# Fitting a nanobody to a mixed polar and nonpolar site on a phage protein

How do you cover a protein surface where carboxylates, basic side chains and exposed backbone lie among nonpolar patches? Burying the patches is generally favorable, but each polar group that loses its water needs a new partner. That is the problem posed by our target, a phage protein from Bacilli, or possibly one domain of it. All the structures and outcomes here are model predictions, and none comes from an experiment.

Here is the target: MAKLLSVRDWDFNNIGNVFELDEVTPVFEQEHRADENGEIIKDREGKPRNFATDRIIGQNYSVTILDGKFKKKSTQIKILDPKALITNDDIMKKDSVKVTFVNLECSMQGNPMYYRAEKIEFV

And here is our starting nanobody: EVQLVESGGGLVQPGGSLRLSCAASGFTFSSYNMGWFRQAPGQEREFVAWIVSSSGRTYYSDSAKGRFTISRDNAKNTVYLQMNSLKPEDTGVYFCAKLDVDPRTGDSYLSWGQGTQVTVSS

A model of the two together, with the target as the first chain:
């Protein structure tokens, strides 16, 4: 598994604006659930546990950075739009798919860092 | 015409293992992402595991990580779920899923099998 970039490894301004699209996977909606007693089910740290459902609410785009300091590194960019504009089969058939993202931003601090965008566009 | 037929469910004691199979037909199997979901009575389906067609990369729910393994055999048009260290909370109907895209709208949706019952109890 390739290492995801962290906020410490990533200078948002040094990644360029064109990426190689490698893979698309669905984003499943997450929810909290209650046990038989009506109590919210917690994880090992005492926080509400997240359960992924069968509802597709978006797509994760796995990309390779093509320019800048982090050239050849990979990351995932989440778009909360369930429409899939390209399939993994199409990506394989085309040999190379270059994309840009509208309003690319860091969506959550953490390790790994989470990134999101409004839209994907094909070059 | 698309058919997904799950098998391998059954009754097992806590700590036991089961291997689920999903035989697929009616589409070019190797081109589609596949997954496993489960549903306990009174609950909505819960994501368990996912395998990407192109890369073979796998993804798991937090509850499945370290205990379950999804795999596929493109020559047999079959996706598998190896379930180890089973717990009572793993009880439910397990569904094979195929990722589809509506060519007219671009909407992503899942096509489902009929499910196989897994019961974990002493």
């Amino acid at each position: 598994m390739a290492k995801l970039l962290s906020v410490r490894d990533w200078d948002f301004n040094n990644i360029g604006n064109v990426f190689e699209l490698d893979e698309v996977t669905p984003v499943f909606e997450q929810e909290h659930r209650a046990d038989e007693n009506g109590e919210i089910i917690k994880d090992r740290e005492g926080k509400p546990r997240n359960f992924a459902t069968d509802r597709i609410i978006g797509q994760n785009y796995s990309v390779t950075i093509l320019d800048g300091k982090f050239k050849k590194k990979s990351t995932q960019i989440k778009i909360l739009d369930p429409k899939a504009l390209i399939t993994n089969d199409d990506i394989m058939k085309k040999d190379s798919v270059k994309v840009t993202f509208v309003n690319l931003e860091c969506s959550m601090q953490g390790n790994p860092m989470y990134y999101r965008a409004e839209k994907i566009e094909f070059v | 015409e698309v058919q997904l037929v799950e098998s391998g469910g059954g009754l097992v004691q806590p700590g036991g293992s089961l291997r689920l199979s999903c035989a697929a037909s009616g589409f070019t199997f190797s081109s589609y992402n596949m997954g496993w979901f489960r549903q306990a009575p009174g609950q909505e389906r819960e994501f368990v595991a996912w395998i990407v067609s192109s890369s073979g990369r796998t993804y798991y729910s937090d509850s499945a990580k370290g205990r379950f393994t999804i795999s596929r055999d493109n020559a047999k048009n079959t996706v598998y779920l190896q379930m180890n260290s089973l717990k009572p909370e793993d009880t439910g109907v397990y569904f094979c899923a195929k990722l589809d895209v509506d060519p007219r709208t671009g909407d992503s949706y899942l096509s489902w099998g009929q499910g196989t019952q897994v019961t974990v109890s002493s």

Numbering is sequential along each chain, not by an antibody scheme. At the outset, the nanobody's CDR1 meets target D89, CDR2 gathers around target E23, CDR3 runs along target P82 to A84, and the framework covers target F28 and D54. Each round makes one or more substitutions in the parent, the best nanobody so far.

## Round 1: R57S

We begin in CDR2 with R57S, which scores above the parent. The arginine forms a salt bridge with target E23, and serine replaces it with a hydrogen bond to the same residue. A small hydroxyl may satisfy that carboxylate without the cost of ordering a long, flexible side chain. We carry R57S forward.

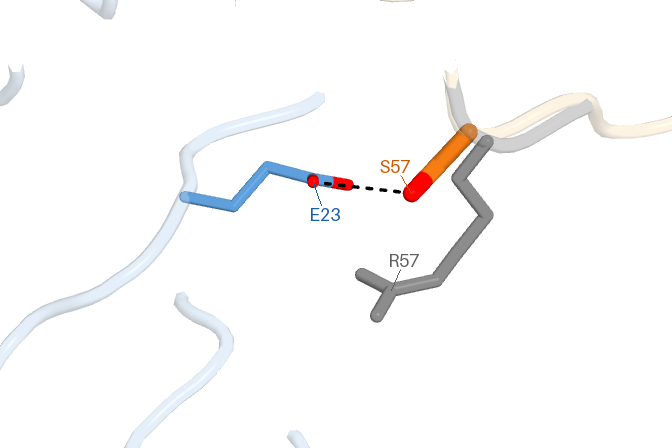
R57S, with the old side chain in gray, the new one in orange and target E23 in blue. These views use one predicted model apiece and draw its polar contacts as dashes; the discussion ignores those that don't recur across predictions.

## Round 2: S54N and Y59A

S54N and Y59A, both in CDR2, are together strongly disfavored by the calculation. In the parent, S54 rests against target M92, while Y59 hydrogen-bonds to target E23 and lies against T25. The variant cannot be placed reliably. Losing the tyrosine's ring and hydroxyl is a plausible cause, but we cannot separate the two substitutions, and we keep neither.

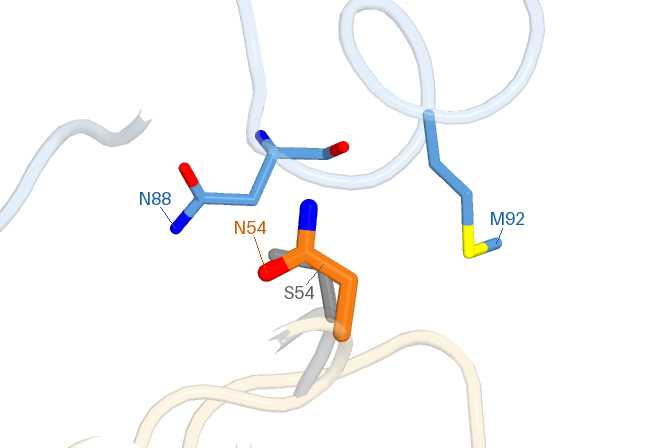
S54N laid onto the parent's pose, with target N88 and M92.

## Round 3: D107N

With D107N in CDR3, the modelled interaction gets much weaker. The aspartate makes a salt bridge with target K83. Asparagine has nearly the same shape but no charge, and the variant has no dependable binding geometry, which suggests that the charge matters. The parent stands.

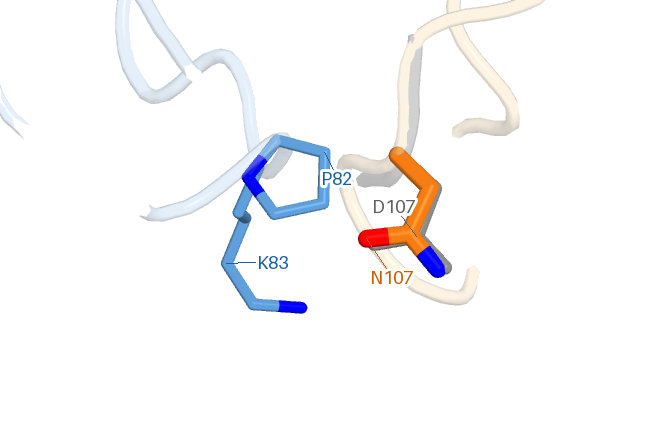
D107N overlaid on the parent's pose, beside target P82 and K83.

## Round 4: N33R

N33R, in CDR1, is expected to reduce affinity sharply. The asparagine only grazes target V24 and N88, yet with arginine the model cannot settle on a complex. Perhaps this spot has no room for a long, positive side chain. We drop the substitution.

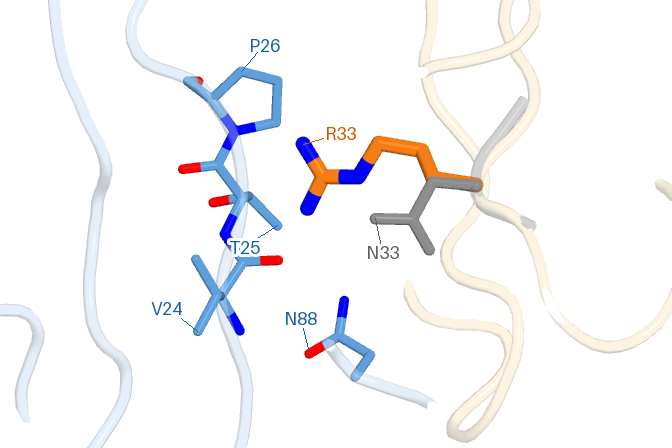
N33R on the parent's pose, with target V24, T25, P26 and N88.

## Round 5: V52R

Back in CDR2, V52R scores far below the parent. The compact valine sits against target E23. You might expect arginine to pair with that carboxylate, but no convincing arrangement emerges, possibly because it is too long for such close quarters. We stay with the parent.

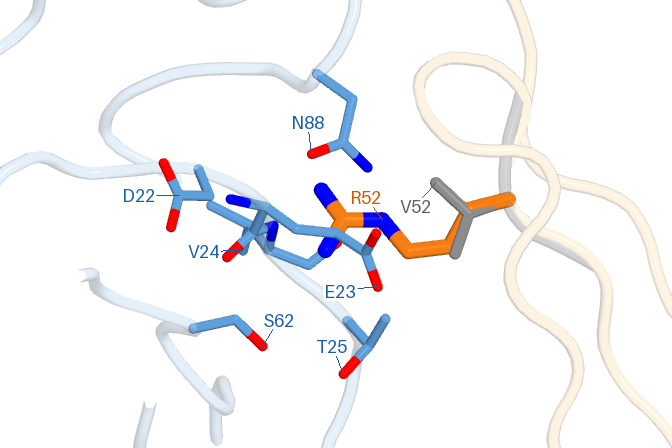
V52R on the parent's pose, among target residues including D22, E23 and N88.

## Round 6: Y109V

The calculation strongly disfavors Y109V in CDR3. The tyrosine makes only glancing contact with target I56, but with valine the nanobody's placement becomes uncertain. The contacts do not explain so large an effect. The parent is unchanged.

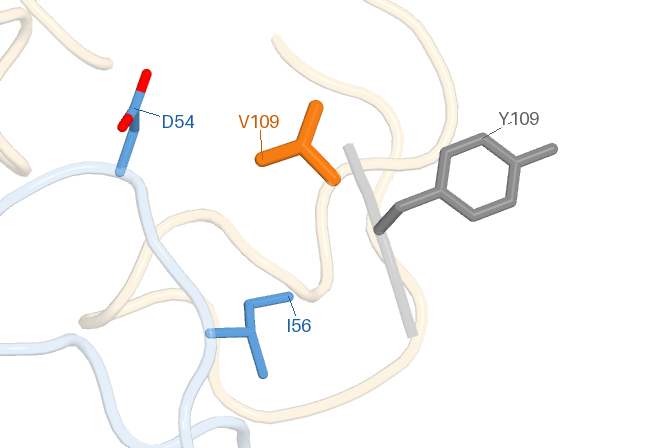
Y109V superimposed on the parent's pose, with target D54 and I56.

## Round 7: G106I

G106I, also in CDR3, makes the modelled interaction far weaker. The glycine's backbone hydrogen-bonds to the backbone of target A84, and the variant yields no trustworthy complex. Glycine allows close approaches and backbone angles that a branched residue resists, and the loop may need either. We keep glycine.

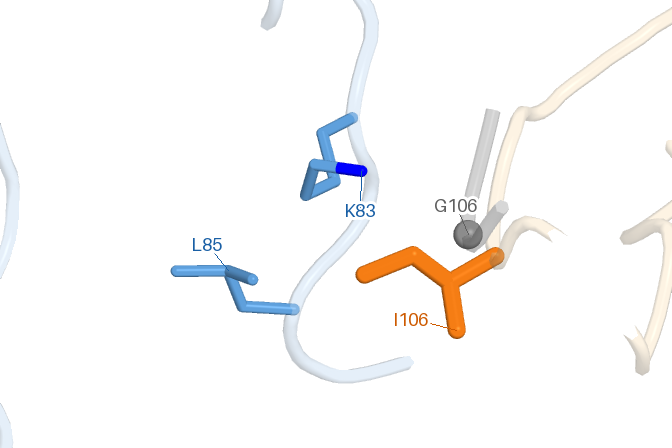
G106I laid onto the parent's pose, near target K83 and L85.

## Round 8: S108A

S108A, further along CDR3, is favored by the calculation. The serine touches target I56 and hydrogen-bonds to target Q59 and the backbone of P82. Alanine gives up the Q59 bond, stays against I56, and bonds to the P82 backbone through its own.

Its neighbors adjust too. Binder V101 now meets target A84, and binder D107 leans on target P82, although it also comes near the like charge of target D81. Removing the hydroxyl may let the loop seat more snugly. S108A joins the parent.

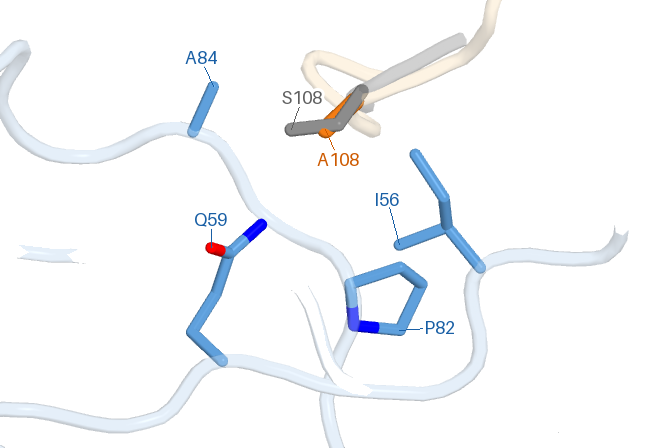
S108A with target I56, Q59, P82 and A84.

## Round 9: S31I and L110T

Combining S31I in CDR1 with L110T in CDR3 is expected to reduce affinity greatly. The parent's S31 lies against target D89, and its L110 against target D54 and I56. The variant has no reliable placement. One substitution puts hydrocarbon beside a carboxylate and the other shrinks a nonpolar side chain, so either could be responsible. Both are set aside.

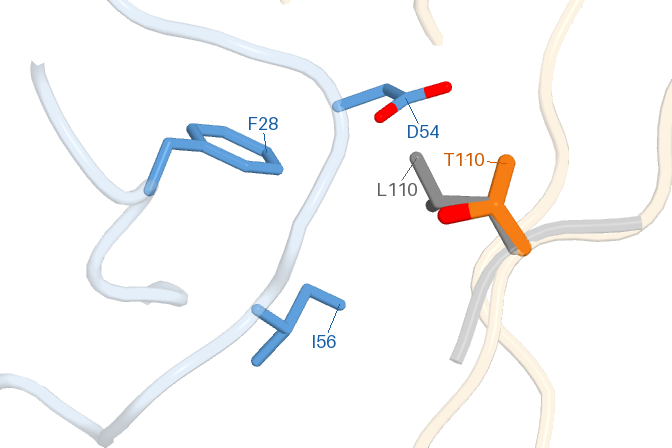
L110T on the parent's pose, with target F28, D54 and I56.

## Round 10: D107V

D107V in CDR3 scores far below the parent. The aspartate now touches target P82 and sits near D81, while still pairing with K83. Valine would remove any repulsion from D81, but also the salt bridge, and the model finds no credible fit. The attraction seems to matter more, and aspartate stays.

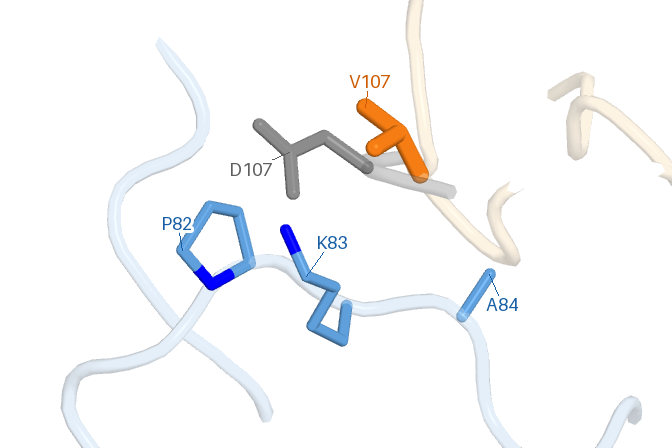
D107V overlaid on the parent's pose, with target P82, K83 and A84.

## Round 11: D107N

D107N returns, this time on the parent carrying A108, and is strongly disfavored by the calculation. Unlike valine, asparagine preserves polarity and approximate shape, yet it too leaves the complex ill defined. That strengthens our inference that target K83 needs a negative partner here. We retain D107.

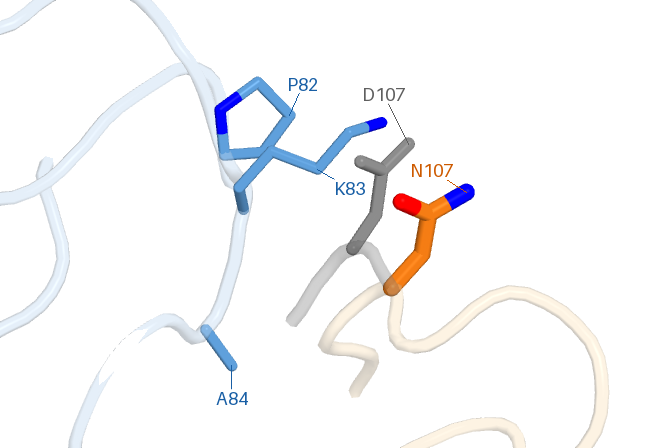
D107N on the parent's pose, beside target P82, K83 and A84.

## Round 12: V52P

With V52P in CDR2, the modelled interaction gets much weaker. Valine in this parent contacts target E23 and N88, while the proline variant cannot be positioned with confidence. Proline removes a backbone NH and restricts the chain, which may distort the loop facing E23. It is not carried forward.

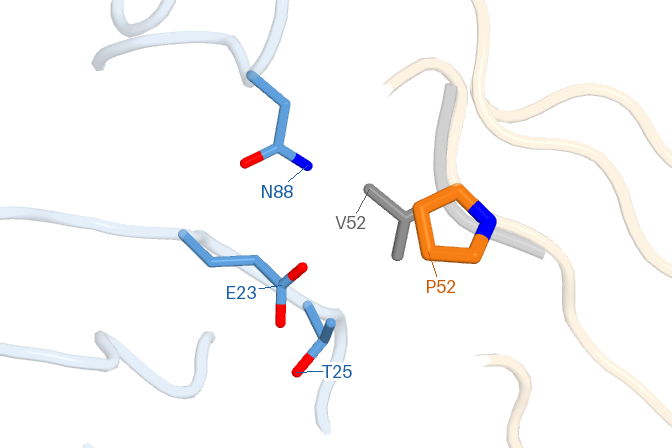
V52P laid onto the parent's pose, with target E23, T25 and N88.

## Round 13: Y109L

Y109L in CDR3 is expected to reduce affinity substantially. Leucine is larger than the valine we saw earlier, but it likewise leaves the binding geometry unresolved. The tyrosine's faint contact with target I56 offers no explanation, though an effect on the loop's own shape is possible. The parent stays.

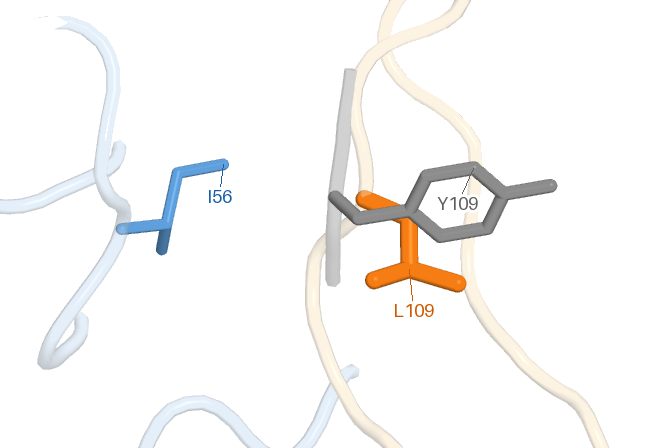
Y109L superimposed on the parent's pose, beside target I56.

## Round 14: N33D and V52T

N33D in CDR1 and V52T in CDR2 together score far above the parent. Where asparagine only brushes target V24 and N88, aspartate makes a hydrogen bond to N88. Threonine, branched like valine, stays against target E23 and adds a hydrogen bond to it, though valine's contact with N88 goes. Elsewhere, binder S54 gains a hydrogen bond to E23, and binder L110 loses touch with target D54.

Both substitutions change the chemistry with little change in size, which may be why they suit this region. We cannot divide the credit, and both pass into the new parent.

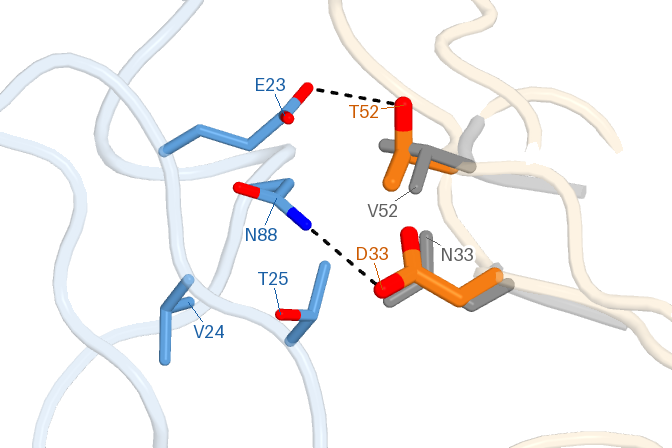
N33D and V52T with target E23, V24, T25 and N88.

## Round 15: Y109R

Y109R in CDR3 scores about level with the parent. Tyrosine skims target I56, and arginine finds no lasting partner on the target. Binder V101 gains contact with target T87, binder A108 loses target I56, and binder D107 moves away from target P82 and D81.

These shifts may cancel out. A ring is apparently not essential here, although valine and leucine were tried on earlier parents, which limits the comparison. We keep tyrosine.

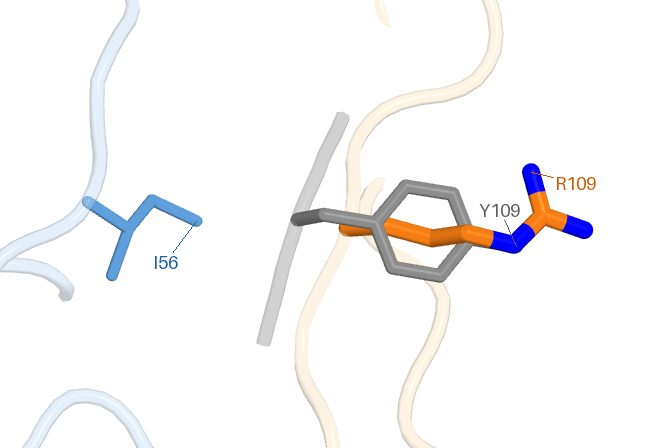
Y109R beside target I56.

## Round 16: S54L

The calculation heavily disfavors S54L in CDR2. The serine hydrogen-bonds to target E23 and nestles against N88, and with leucine no dependable complex appears. Leucine cannot make that side-chain bond, and its bulk probably crowds a polar corner. Serine remains.

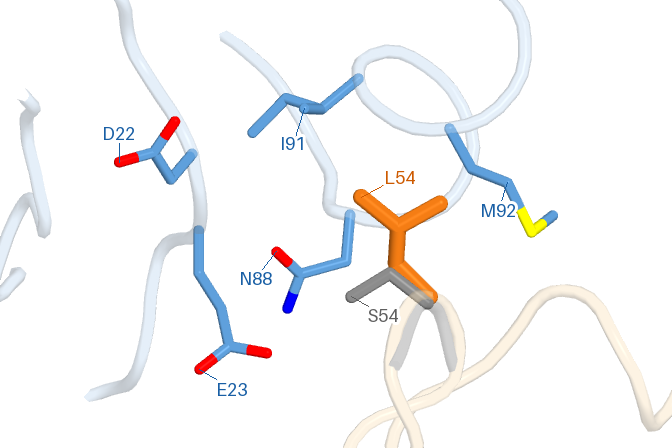
S54L on the parent's pose, with target D22, E23, N88, I91 and M92.

## Round 17: D107Y and A108M

With D107Y and A108M together in CDR3, the modelled interaction gets far weaker. The nanobody also adopts a different pose. Its residue 107 leaves target P82 and K83 for Q30 and N50. Its residue 108 leaves target I56 and P82, making a backbone hydrogen bond with Q30 and touching I57, K78 and Y114.

The lost charge, the added bulk or both may dislodge the loop, and the new contacts do not appear to compensate. We keep neither substitution.

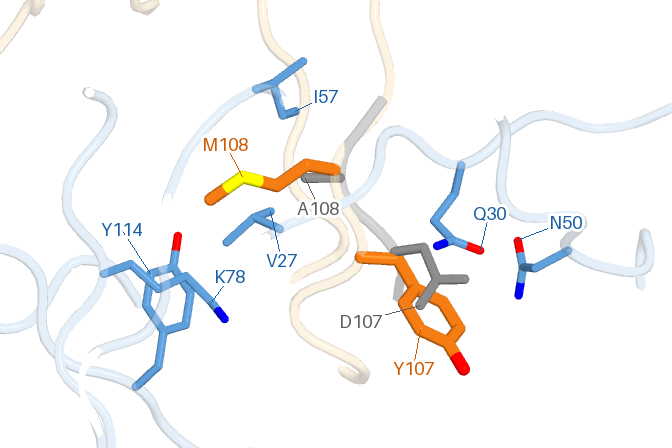
D107Y and A108M, with the parent laid onto the new pose, among target residues including Q30, N50, I57, K78 and Y114.

## Round 18: D33T

D33T in CDR1 scores below the parent. Threonine, like aspartate, hydrogen-bonds to target N88, and binder E46 even gains contact with target F51, so the contacts alone do not account for the drop. A carboxylate may simply be the better partner for the N88 amide. Aspartate stays.

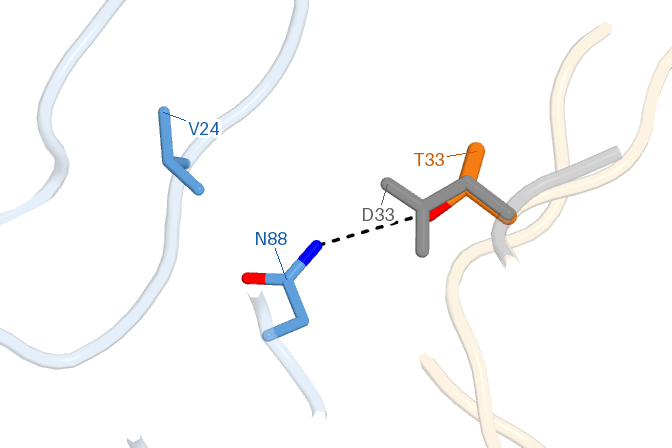
D33T with target V24 and N88.

## What this target wants from a binder

The best design overall is the one from round 14, carrying N33D, V52T, R57S and S108A. It scores far above the starting nanobody, and its interface is predicted with confidence.

Here is its sequence: EVQLVESGGGLVQPGGSLRLSCAASGFTFSSYDMGWFRQAPGQEREFVAWITSSSGSTYYSDSAKGRFTISRDNAKNTVYLQMNSLKPEDTGVYFCAKLDVDPRTGDAYLSWGQGTQVTVSS

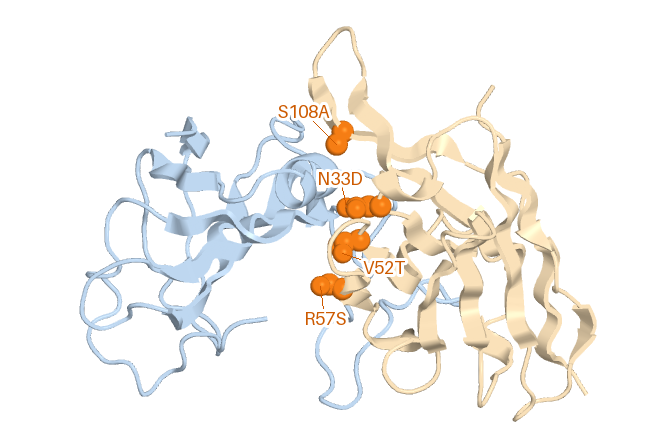
The whole final complex, with the target in pale blue, the binder in pale orange and the side chains changed by N33D, V52T, R57S and S108A as orange spheres.

So what do the predictions favor? Around target E23, they favor hydroxyl donors: small ones at binder T52, S54, S55 and S57, along with Y59, which also covers target T25. Nearby, binder S31 hydrogen-bonds to target D89, and aspartate is the preferred partner at binder position 33 for target N88.

In CDR3, they favor close backbone pairing, with glycine at 106 against target A84 and alanine at 108 against target P82. Between them, a negative side chain at 107 meets target K83, while binder V101 and L110 supply nonpolar contact with target A84 and I56.

The rest of the modelled interface is largely aromatic and charged. Binder F37, F47 and W50 surround target F28, binder R45 and W112 engage target D54, and binder E46 pairs with target R33. No round varies these positions, so we infer their value from contacts alone.

The predictions argue against neutralizing binder D107, putting arginine at 33 or 52 or proline at 52, and adding nonpolar bulk at 54 or 106. They also disfavor valine and leucine at 109, a reminder that a residue with little target contact is not necessarily free to change. Above all, they favor compact side chains that give the target's polar groups a partner and let the loops lie close.